The target was the BTB/POZ domain-containing protein At4g08455 from Arabidopsis thaliana.

Target sequence: MRCISCREEYLPRNAGTCKECYVEAGETEEELKREIDDLKAKVAFLRLSSSLDHGTSSTSRSFTDVVLIASEDNAGSPPIPAHKSVLVSRSPVFKAMLENEMEESLSGTIKISDVSYDALRTFVYYLYTAEACLDEQMACDLLVMSEKYQVKHLKSYCERFLVTKLSPDNSLMTYAFAHQHNAKHVLDAALSQIVENMDKLTKREEYMELVEKDPRLIVEIYEAYLSKQVNTAAGGTSTSKTS

Starting nanobody, numbered sequentially along the chain: EVQLVESGGGLVQPGGSLRLSCAASRFHFSKYAMYWVRQAPGKGLEWVSEISQDGSYTKYPDSVKGRFTISRDNAKNTLYLQMNSLRPEDTAVYYCAAKSYKGFSPTKQYFDNRGQGTLVTVSS

Binding was never measured; all structures and outcomes here were computed predictions.

The first design combined Lys99→Ala and Tyr101→Met in the binder's CDR3. Relative to the start, the pair made a poorer predicted binder. Lys99 had formed a salt bridge with target Glu209, while Tyr101 had rested against target Met173, Ala176, Phe177 and Gln180 and hydrogen-bonded to Asp214. The variant could not be placed reliably, and neither substitution could be blamed alone. The start remained the incumbent.

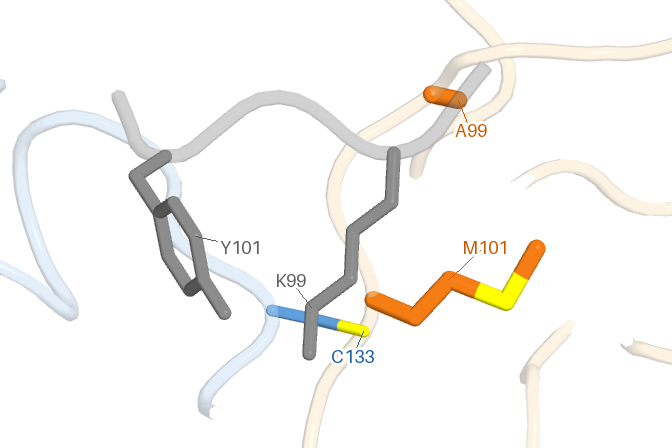
Lys99→Ala and Tyr101→Met with target Cys133, the old binder overlaid on the new pose, showing old side chains in gray, new in orange and target residues in blue. Here and below, any dashes link polar atoms that lie close in one sampled model; the text counts only contacts that most of the models share.

Next came Lys99→Arg with Tyr110→Glu, both in CDR3. There was reason to expect that they weakened binding. Arginine preserved the positive charge that had paired with target Glu209, and Tyr110 had made no consistent contact. With no dependable pose, the decline went unexplained.

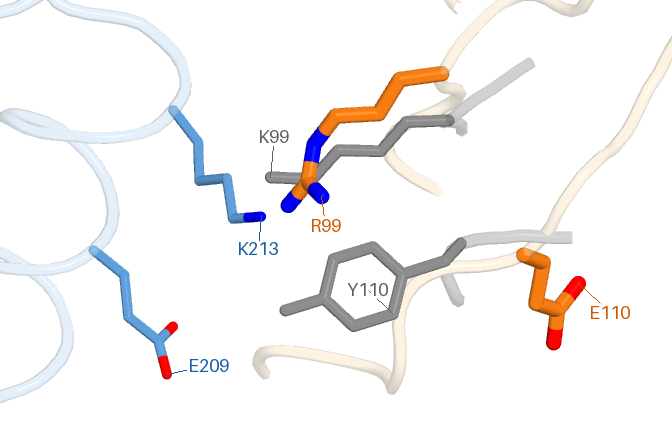
Lys99→Arg and Tyr110→Glu with target Glu209 and Lys213.

What Lys59→His in CDR2 and Lys99→Leu in CDR3 did to modelled binding was weaken it. Lys59 had only grazed target Glu212, and leucine could not replace the salt bridge from Lys99 to target Glu209. The new pose was uncertain, and the two effects could not be separated.

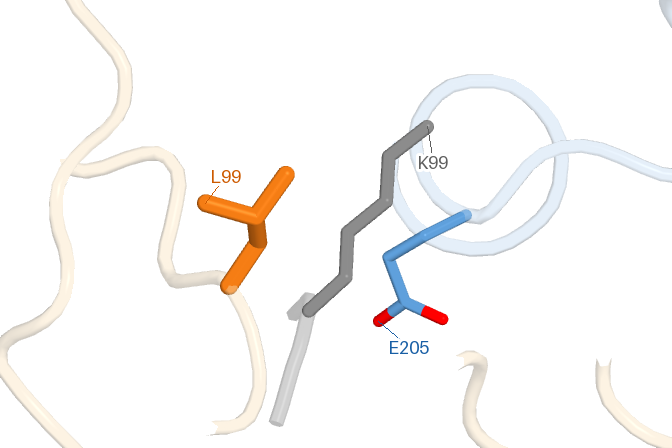
Lys99→Leu with target Glu205, the old binder overlaid on the new pose.

The short version for Lys99→Gly with Asn113→Tyr, both in CDR3: likely better binding. Gly99 gave up the salt bridge but kept the backbone hydrogen bond to target Gln180. Binder Asn113 had brushed target Ser113 and Asp114, whereas the tyrosine lay against target Lys148, whose long side chain suits an aromatic ring. Binder Tyr101, Lys102 and Asp112 also gained contacts with target Leu217, Asp141 and His181, respectively. The credit belonged to the pair, and this design became the incumbent.

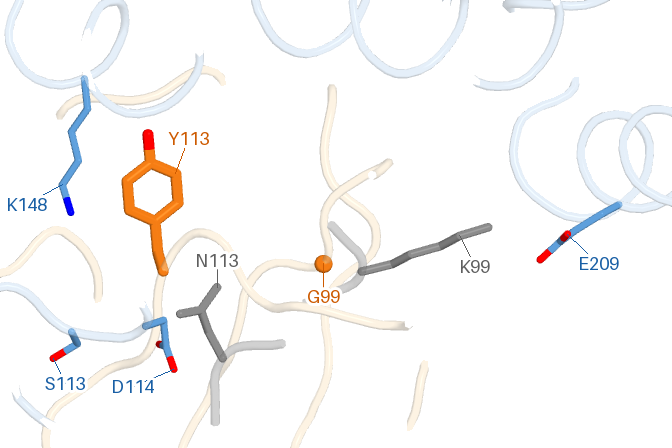
Lys99→Gly and Asn113→Tyr with target Ser113, Asp114, Lys148 and Glu209.

With Glu50→Asp in CDR2, predicted affinity decreased. Glu50 had formed a salt bridge with target Lys213. Aspartate carries the same charge on a chain one carbon shorter, so reach may have mattered, though no trustworthy pose emerged to confirm it.

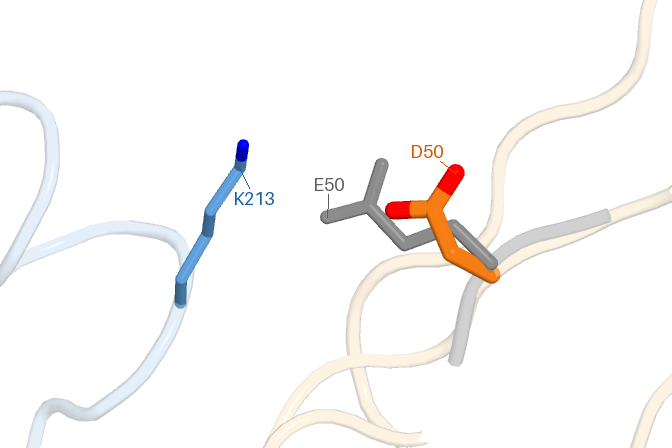
Glu50→Asp with target Lys213.

Relative to the incumbent, Phe111→Lys in CDR3 made a far poorer predicted binder. Phe111 had only skimmed target Asp114, too little to explain the drop, and the variant had no reliable placement. The ring may have supported the loop's own shape in a way that lysine could not.

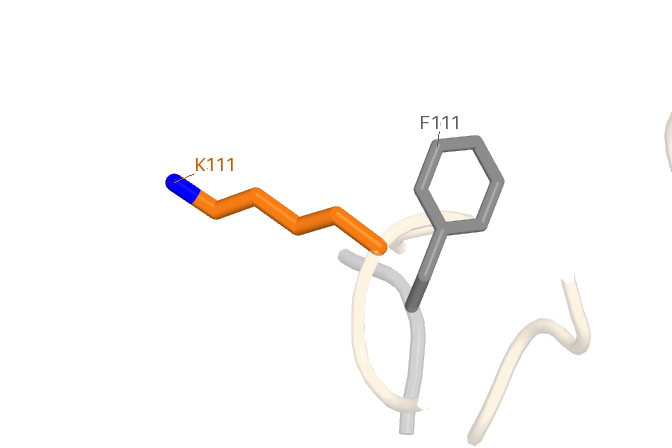
Phe111→Lys, the old binder overlaid on the new pose, with no target residue near enough to draw.

There was reason to expect that Glu50→Thr in CDR2, together with the reversion Tyr113→Asn in CDR3, made binding much weaker. The pair removed both the charge facing target Lys213 and the ring against target Lys148, and the pose became uncertain. Either loss, or both, could have been responsible.

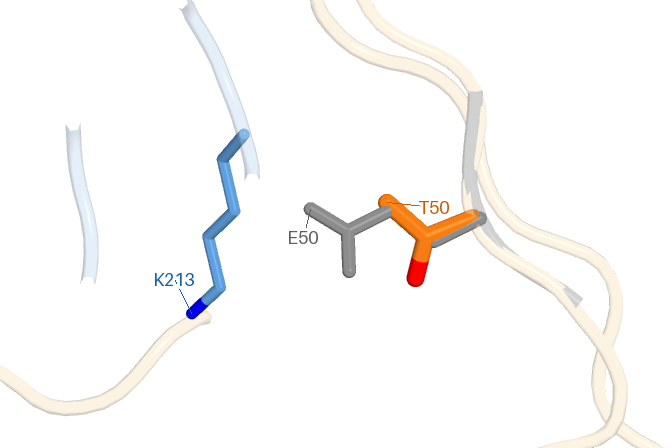
Glu50→Thr with target Lys213, the old binder overlaid on the new pose.

What Lys102→Arg in CDR3 did to predicted binding was strengthen it greatly. Arginine kept lysine's salt bridge to target Asp141 and added packing against target Cys140, Asp141 and Phe177. Its broad, flat guanidinium group plausibly suited a site with an acid beside nonpolar surface. Binder Phe104 meanwhile traded target Glu136, Leu162 and Lys165 for Glu209. Arg102 was carried forward.

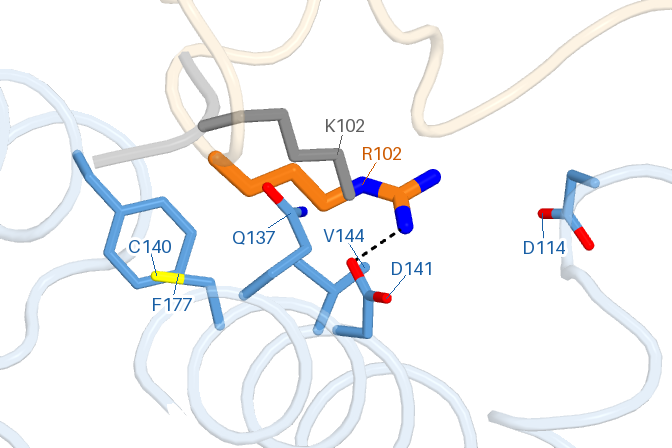
Lys102→Arg with target Asp114, Gln137, Cys140, Asp141, Val144 and Phe177.

The short version for Tyr101→Trp in CDR3: likely worse binding. Tryptophan retained most of the packing and reached target Lys213, but lost target Leu217 and the hydrogen bond to target Asp214. Despite new hydrogen bonds elsewhere, the larger ring seemed to unsettle its surroundings, as binder Glu50 lost its salt bridge. Tyr101 stayed.

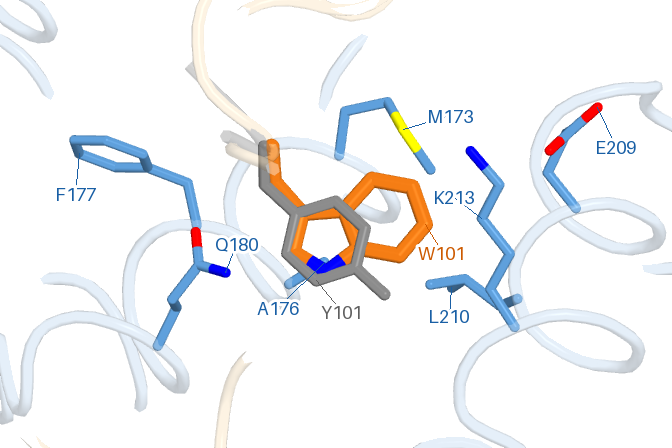
Tyr101→Trp with target Met173, Ala176, Phe177, Gln180, Glu209, Leu210 and Lys213.

The Arg102→Ala variant's computed affinity decreased sharply. A methyl group at this CDR3 position could neither pair with target Asp141 nor be expected to cover target Cys140 and Phe177. No dependable pose remained, consistent with arginine serving as an anchor.

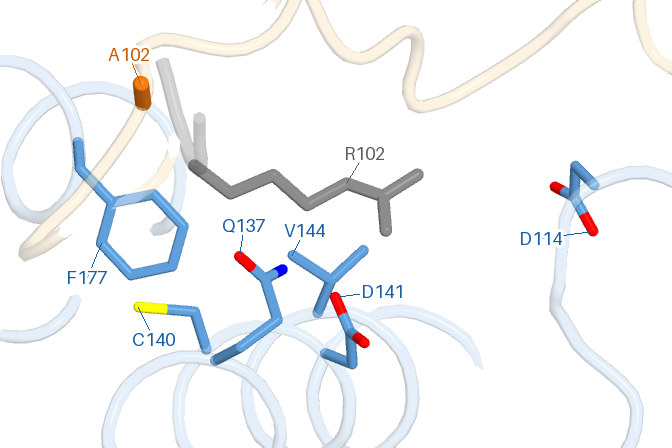
Arg102→Ala with target Asp114, Gln137, Cys140, Asp141, Val144 and Phe177.

Relative to the incumbent, Gly103→Ala in CDR3 made a roughly equivalent predicted binder. Glycine had hardly met target Gln137, whereas alanine rested on target Thr174. Binder Phe104 regained its earlier partners, but binder His28, Lys31 and Arg102 each lost a contact, perhaps cancelling the gains. The substitution was not kept.

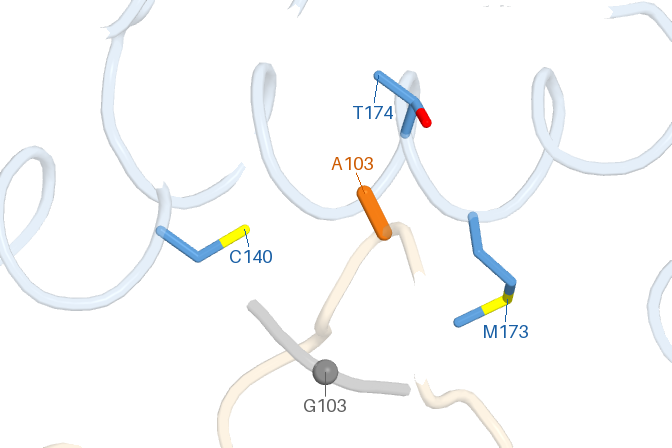
Gly103→Ala with target Cys140, Met173 and Thr174, the old binder overlaid on the new pose.

There was reason to expect that Gly103→Pro made binding stronger. The ring settled against target Cys140, Met173, Thr174 and Phe177, a largely nonpolar helical surface that glycine had not engaged. Proline probably filled this space better than alanine and may also have stiffened CDR3. Binder Phe104 left target Glu209 for Glu136, Cys140 and Leu162, while binder Arg102 lost its packing on target Asp141 but kept the salt bridge. This became the incumbent.

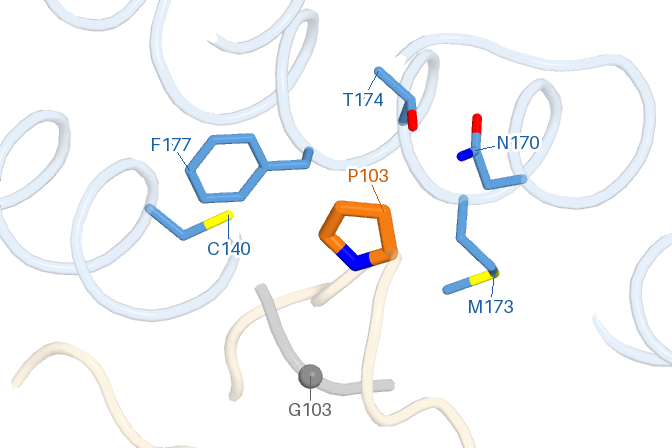
Gly103→Pro with target Cys140, Asn170, Met173, Thr174 and Phe177, the old binder overlaid on the new pose.

What Glu50→Trp in CDR2 did to modelled binding was weaken it. The indole lay against target Lys213 but offered no countercharge. Binder Tyr57 lost its packing against target Glu212 and Lys213, and binder Tyr101 lost target Met173. Gains elsewhere, including a salt bridge from binder Lys59 to target Glu212, apparently did not compensate.

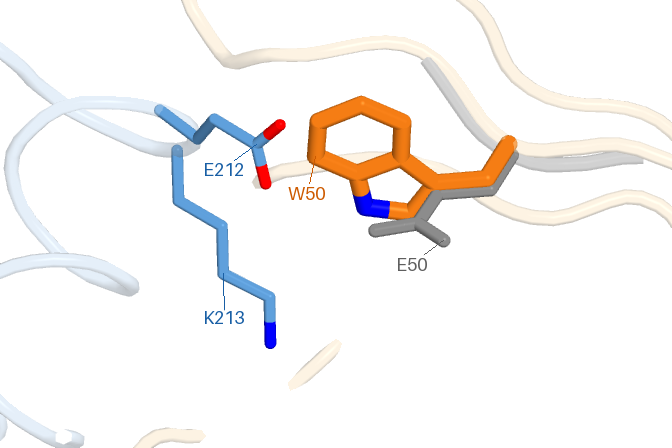
Glu50→Trp with target Glu212 and Lys213.

The short version for Pro103→Thr in CDR3: worse predicted binding, though with some doubt. Threonine only brushed target Gln137, as glycine had, and gave up proline's packing. A polar, branched side chain seemed less suited to that surface than the compact ring, and Pro103 stayed.

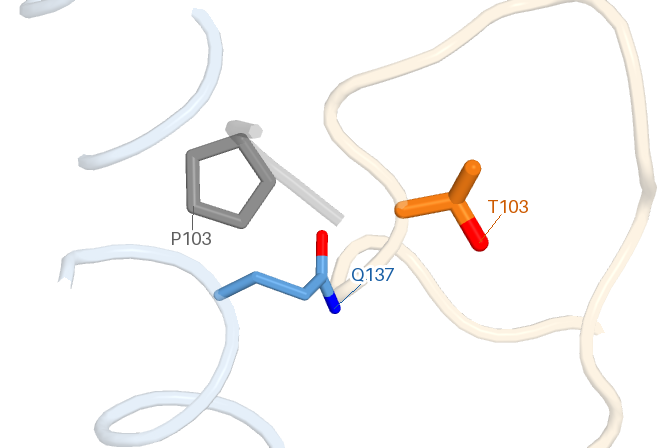
Pro103→Thr with target Gln137, the old binder overlaid on the new pose.

The best design overall carried Lys99→Gly, Lys102→Arg, Gly103→Pro and Asn113→Tyr. It was predicted to bind far better than the start, with a confidently modelled interface.

Final sequence: EVQLVESGGGLVQPGGSLRLSCAASRFHFSKYAMYWVRQAPGKGLEWVSEISQDGSYTKYPDSVKGRFTISRDNAKNTLYLQMNSLRPEDTAVYYCAAGSYRPFSPTKQYFDYRGQGTLVTVSS

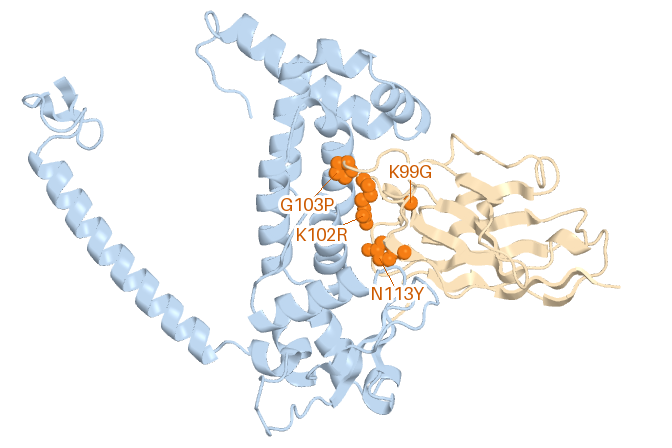
The whole final complex, with the target in pale blue, the binder in pale orange and side chains differing from the start as orange spheres.

The predictions favored an interface carried by binder positions 101 to 104. Position 101 suited a tyrosine, which covered the target helix around Phe177 and hydrogen-bonded to target Asp214. Position 102 suited an arginine, combining packing with a salt bridge to target Asp141, and 103 a proline against target Cys140, Met173, Thr174 and Phe177. Binder Phe104, never varied, extended the packing to target Leu162. Around this core, the predictions favored binder Gly99 and Tyr113 as a pair, and a glutamate at 50 facing target Lys213. They argued against shortening or neutralizing that glutamate, enlarging Tyr101 to tryptophan, trimming Arg102 to alanine, probably threonine at 103, and lysine in place of Phe111, even though that ring scarcely met the target.